Researcher: The binder covers a mostly helical surface, edged by strand and loop, on a nonstructural protein from Pseudomonadaceae.

The target sequence is: MNIRYTVNSEPGAMQLPATYLLVAKAEDLAELVASDFWRKHSNPPRSCEVHLEGVDGVDLGKFEVQSETRPVFTAKAVTQG

The starting minibinder, 88 residues long, is: SAQAIGMAHLHVAEYLFLLKLNENDPELVQEIEEHSPKIFKSFREYFGDDVSEELIQSLLDKYKNLSEEELYQIIKKYQPVYEEVVNQ

Modeller: Every structure and binding effect here is a computed prediction, not a measurement.

Researcher: Binder Phe43, in helix 2, rests against target Val23. Would the F43D variant outcompete the starting design?

Modeller: No, it is predicted to lose badly, and it finds no reliable placement. A charged carboxylate probably makes a poor partner for nonpolar valine.

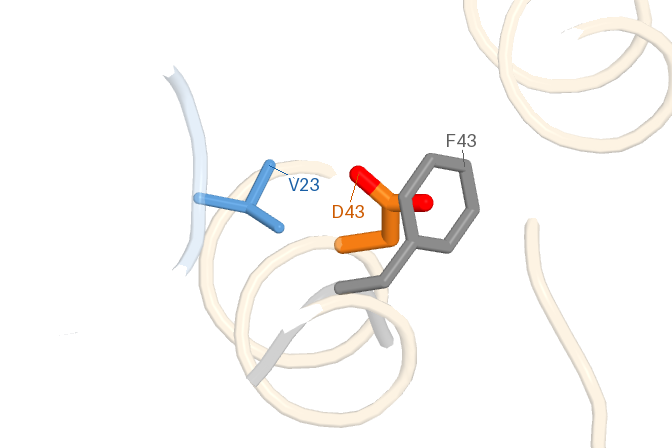
F43D overlaid on the earlier pose near target Val23, with the old side chain gray, the new one orange and target residues blue. Here and below, any dashes link polar atoms that lie close in one sampled model; the discussion ignores those that don't recur across predictions.

Researcher: Binder Glu14, in helix 1, touches target Pro17 and Thr19, hydrogen bonding to Thr19 and the backbone of Ala18 and Thr19. Is E14L a predicted improvement?

Modeller: No, a large step backward, with the binding arrangement left uncertain. A branched, greasy side chain may fit poorly against those polar groups.

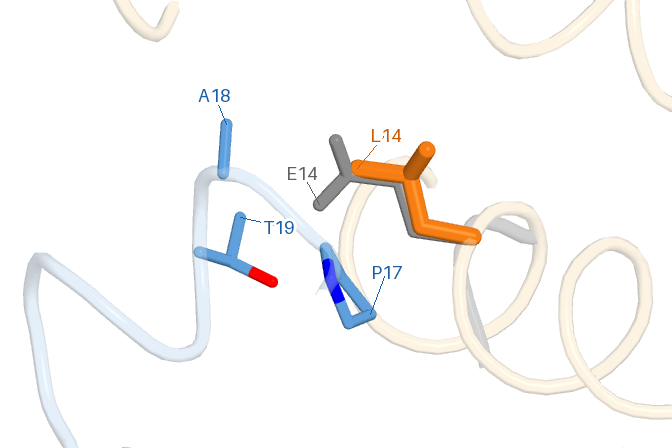
E14L overlaid on the earlier pose, with target Pro17, Ala18 and Thr19.

Researcher: Binder Tyr82, in helix 4, lies against target Ala18 and Leu22. Is Y82R enhancing, neutral or detrimental for predicted affinity?

Modeller: Neutral. Arginine touches target Ala18 and Thr19 and hydrogen bonds to the latter. That threonine gains contact with binder Phe43 but loses binder Leu10 and its hydrogen bond with binder His11, so the changes may cancel.

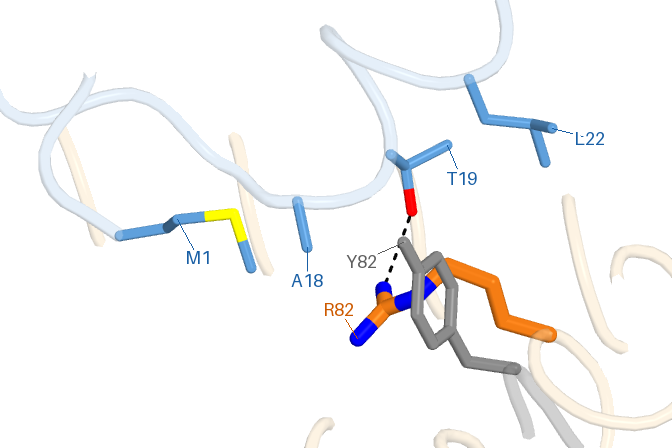
Y82R with target Met1, Ala18, Thr19 and Leu22.

Researcher: Binder Met7, in helix 1, grazes target Thr19 and Leu22. What does M7S do to binding strength?

Modeller: Predicted strength decreases. Serine makes no lasting contact, although binder Leu18 picks up target Gln15 and Leu16, and binder Tyr82 reaches target Thr19. Methionine may supply useful bulk, but the contacts don't clearly explain the loss.

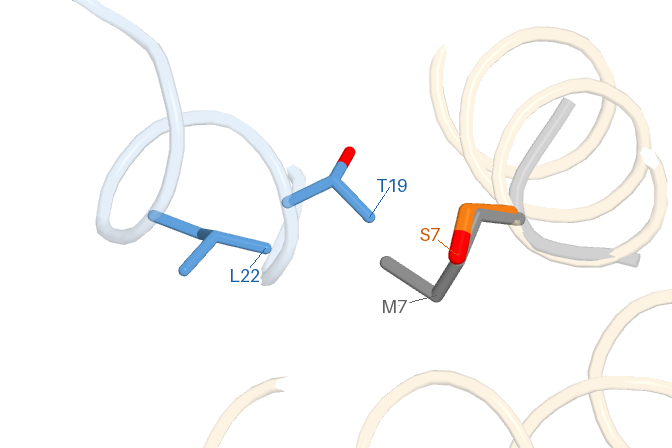
M7S with target Thr19 and Leu22.

Researcher: This round returns to binder Phe43, against target Val23. Would F43Y outcompete the running best, still the starting design?

Modeller: No, it is expected to lose by a wide margin, and no dependable pose emerges. The site may lack room or a polar partner for the added hydroxyl.

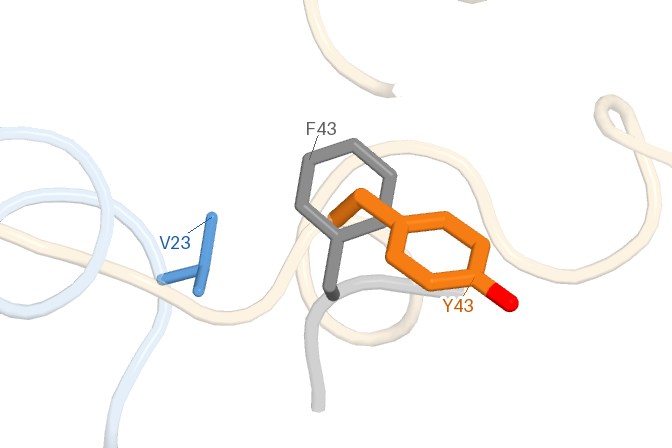
F43Y overlaid on the earlier pose, with target Val23.

Researcher: Binder Ile32, in helix 2, only brushes target Tyr20 and Leu32. Is I32F predicted to improve on the running best?

Modeller: Yes, an improvement, and the replacement is carried forward. Phenylalanine nestles against target Met14, Leu16 and Leu32, probably filling a hydrophobic patch that isoleucine scarcely reaches.

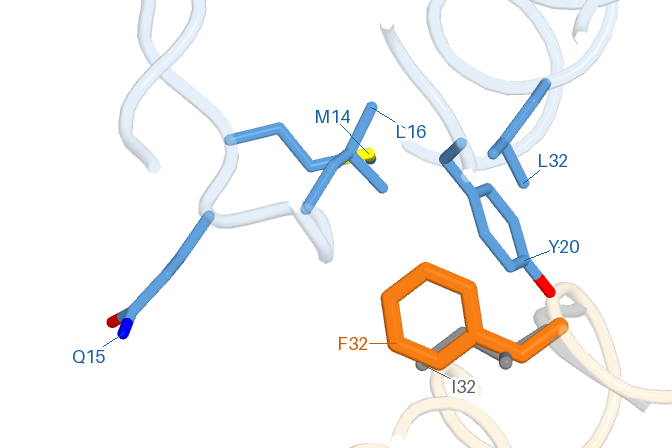
I32F with target Met14, Gln15, Leu16, Tyr20 and Leu32.

Researcher: Binder Ser42, in helix 2, lightly touches target Val23, Ala24, Lys25 and Asp28. How would you classify S42W?

Modeller: Strongly detrimental to predicted affinity, with no trustworthy placement on the target. Tryptophan is probably too large for such close quarters.

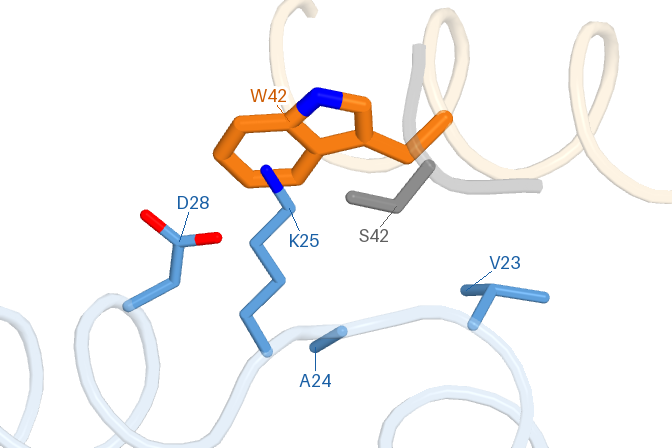
S42W with target Val23, Ala24, Lys25 and Asp28.

Researcher: Binder Glu45, also in helix 2, just reaches target Lys25. What is the impact of E45W?

Modeller: Modelled binding strength decreases. Tryptophan finds no consistent partner on the target. A large ring likely suits the lysine's surroundings less well than a polar side chain does.

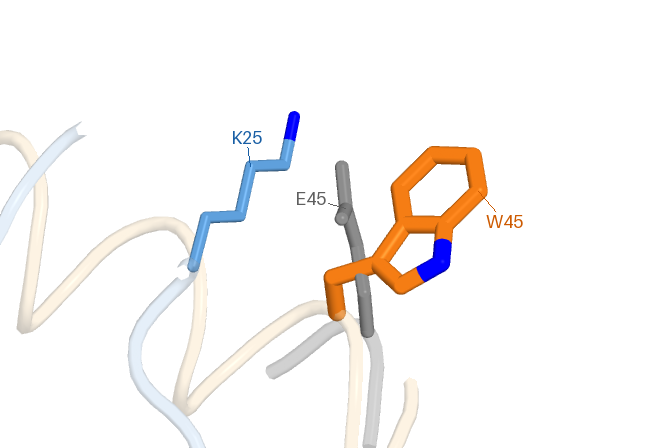
E45W with target Lys25.

Researcher: With Phe32 in the binder, its Phe43 still meets target Val23. Would F43Y outcompete the running best in this setting?

Modeller: No, it is predicted to lose heavily. Tyrosine keeps the valine contact. Binder Glu14 gains a hydrogen bond to target Ala18's backbone but stops packing against target Thr19, while binder Leu18 adds target Gln15 and Leu16. These shifts don't explain so large a drop; burying the hydroxyl might.

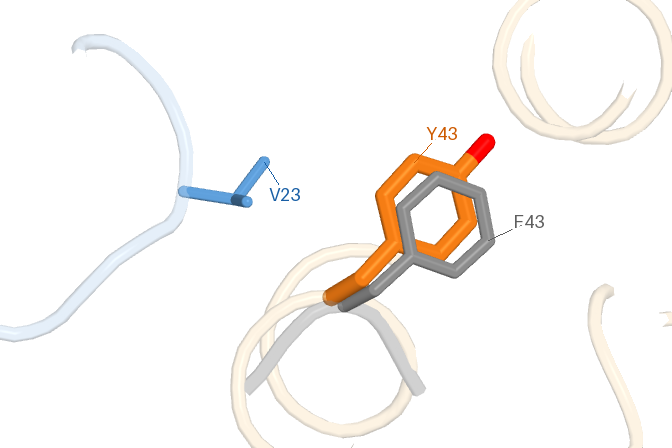
F43Y with target Val23.

Researcher: Binder Glu31, in helix 2, touches and hydrogen bonds to target Ser35. Is E31I predicted to be an improvement?

Modeller: Yes, and it joins I32F in the running best. Isoleucine gives up that hydrogen bond and lies against target Ser35 and Arg39, while binder Glu14 gains a hydrogen bond to target Ala18's backbone. Nonpolar packing, perhaps along arginine's carbon chain, seems worth more here than the lost bond.

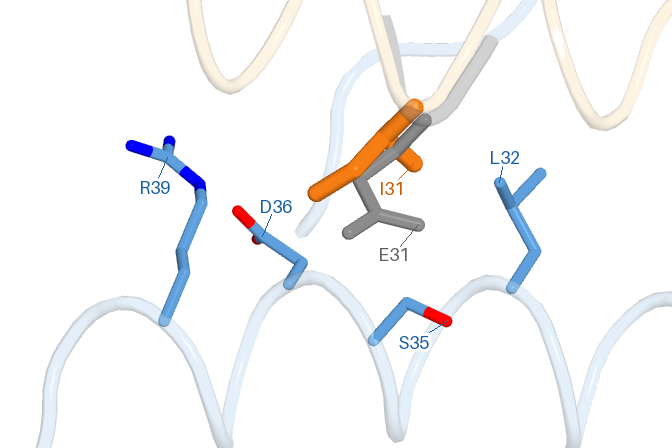
E31I with target Leu32, Ser35, Asp36 and Arg39.

Researcher: Back at binder Phe43, beside target Val23, is F43W enhancing, neutral or detrimental?

Modeller: Severely detrimental in the prediction. Tryptophan still touches the valine, but binder Glu14 loses its hydrogen bond to target Ala18's backbone. The larger ring may nudge the interface out of alignment.

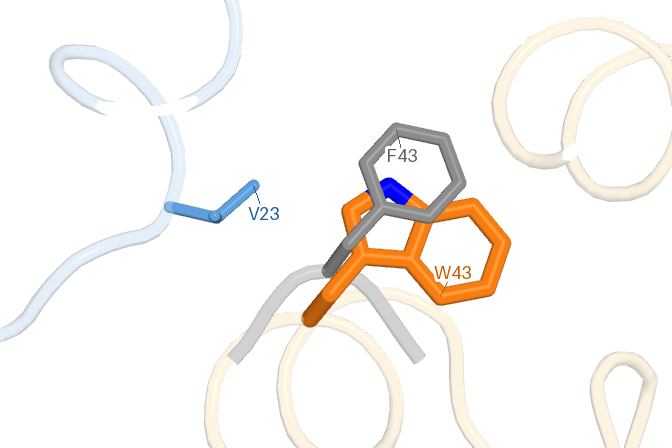
F43W with target Val23.

Researcher: Binder Glu45 still skims target Lys25. How does E45F affect binding strength?

Modeller: Computed strength decreases. Phenylalanine holds no stable target contact, though binder His35 gains one with target Ser35. As with tryptophan, an aromatic ring seems ill suited to this polar edge.

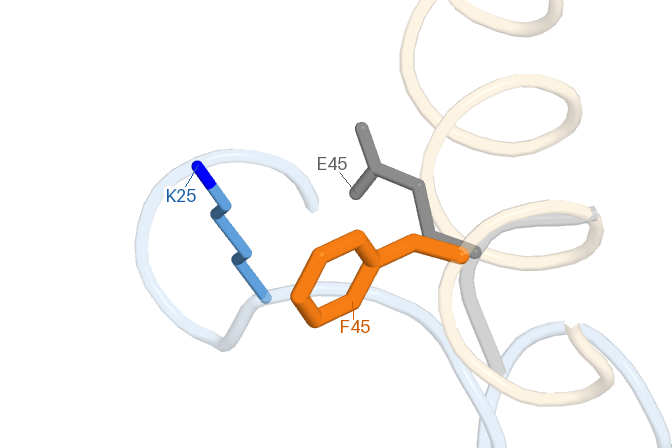
E45F with target Lys25.

Researcher: Binder Tyr46, in helix 2, covers target Leu22 and Val23. Would Y46E outcompete the running best?

Modeller: Plausibly not; they are predicted to be evenly matched. Glutamate keeps only the valine contact, and binder Glu14 loses its hydrogen bond to target Ala18's backbone. The ring appears dispensable, but the running best stays unchanged.

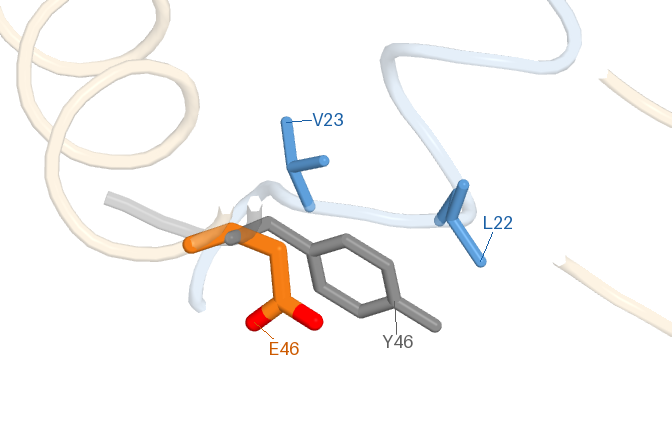
Y46E with target Leu22 and Val23.

Researcher: Given binder Glu45's glancing contact with target Lys25, is E45Q a predicted improvement?

Modeller: No, roughly equal. Glutamine brushes the same lysine, suggesting that a flexible polar side chain matters more here than a negative charge.

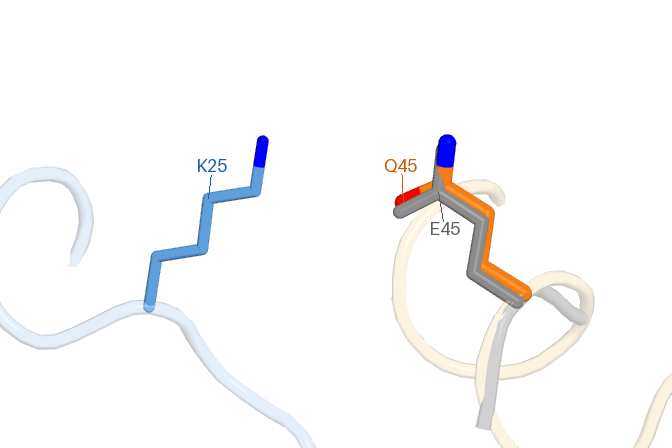
E45Q with target Lys25.

Researcher: Binder Val86, in helix 4, sits against target Leu22. How would you classify V86A?

Modeller: Neutral for expected affinity. Alanine has no persistent target contact, so the valine's packing probably contributes little.

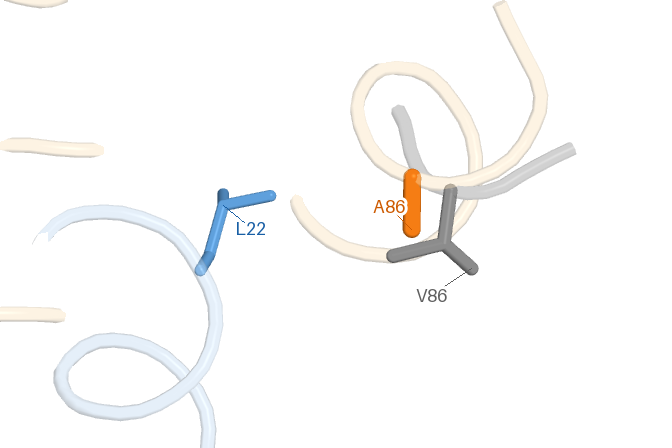
V86A with target Leu22.

Researcher: Binder Glu14 now touches target Pro17 and Ala18, hydrogen bonding to target Thr19 and the backbone of Ala18 and Thr19. What is the impact of E14S?

Modeller: Predicted binding strength is essentially unaffected. Serine retains only the proline contact, so those hydrogen bonds seem dispensable. Leucine's earlier penalty may instead reflect its shape and greasiness, though that round involves a different background.

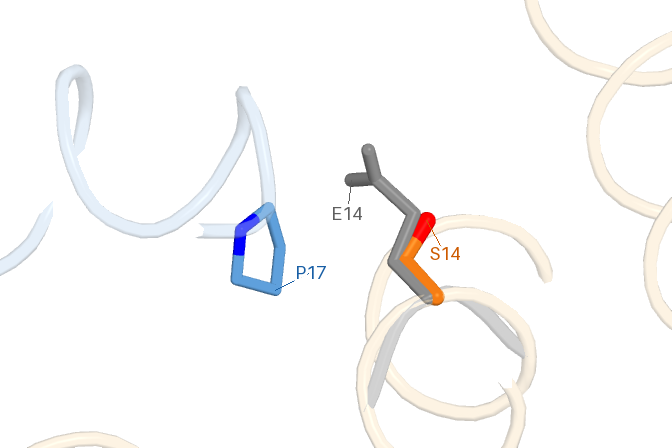
E14S with target Pro17, the old binder overlaid on the new pose.

Researcher: Which design ranks best overall?

Modeller: The one carrying I32F and E31I, which has a confidently modelled interface and is predicted to bind far better than the start.

Its sequence is: SAQAIGMAHLHVAEYLFLLKLNENDPELVQIFEEHSPKIFKSFREYFGDDVSEELIQSLLDKYKNLSEEELYQIIKKYQPVYEEVVNQ

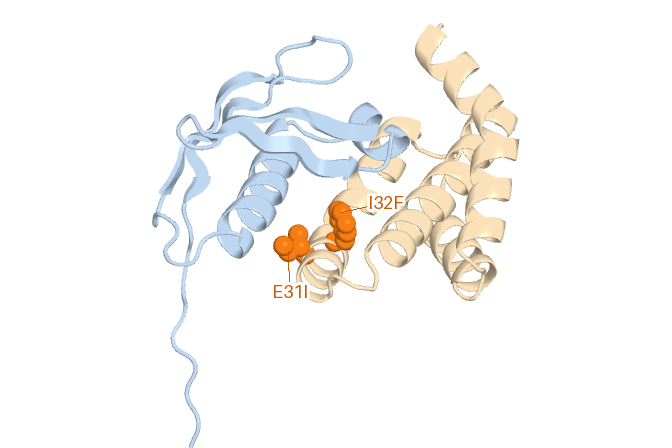
The whole final complex, with the target pale blue, the binder pale orange and side chains differing from the start as orange spheres.

Researcher: What does this target want from a binder?

Modeller: The predictions favor well-fitted hydrophobic side chains along binder helix 2: Phe32 against target Met14 and Leu16, Ile31 against target Ser35 and Arg39, and Phe43 against target Val23. In the modelled complex, binder His11 and His35 also hydrogen bond to target Thr19 and Tyr20 respectively. Binder Lys38 forms salt bridges with target Asp28 and Glu31, as binder Asp25 does with target Arg39, though no replacement tests these four binder residues.

Elsewhere on the binder, the predictions favor methionine over serine at 7, a small residue at 42 and a polar one at 45. They tolerate Ser14, Glu46, Arg82 and Ala86 individually, without gain. They argue against leucine at 14, tryptophan at 42, aromatic rings at 45, and exchanging Phe43 for aspartate or even its close relatives, tyrosine and tryptophan.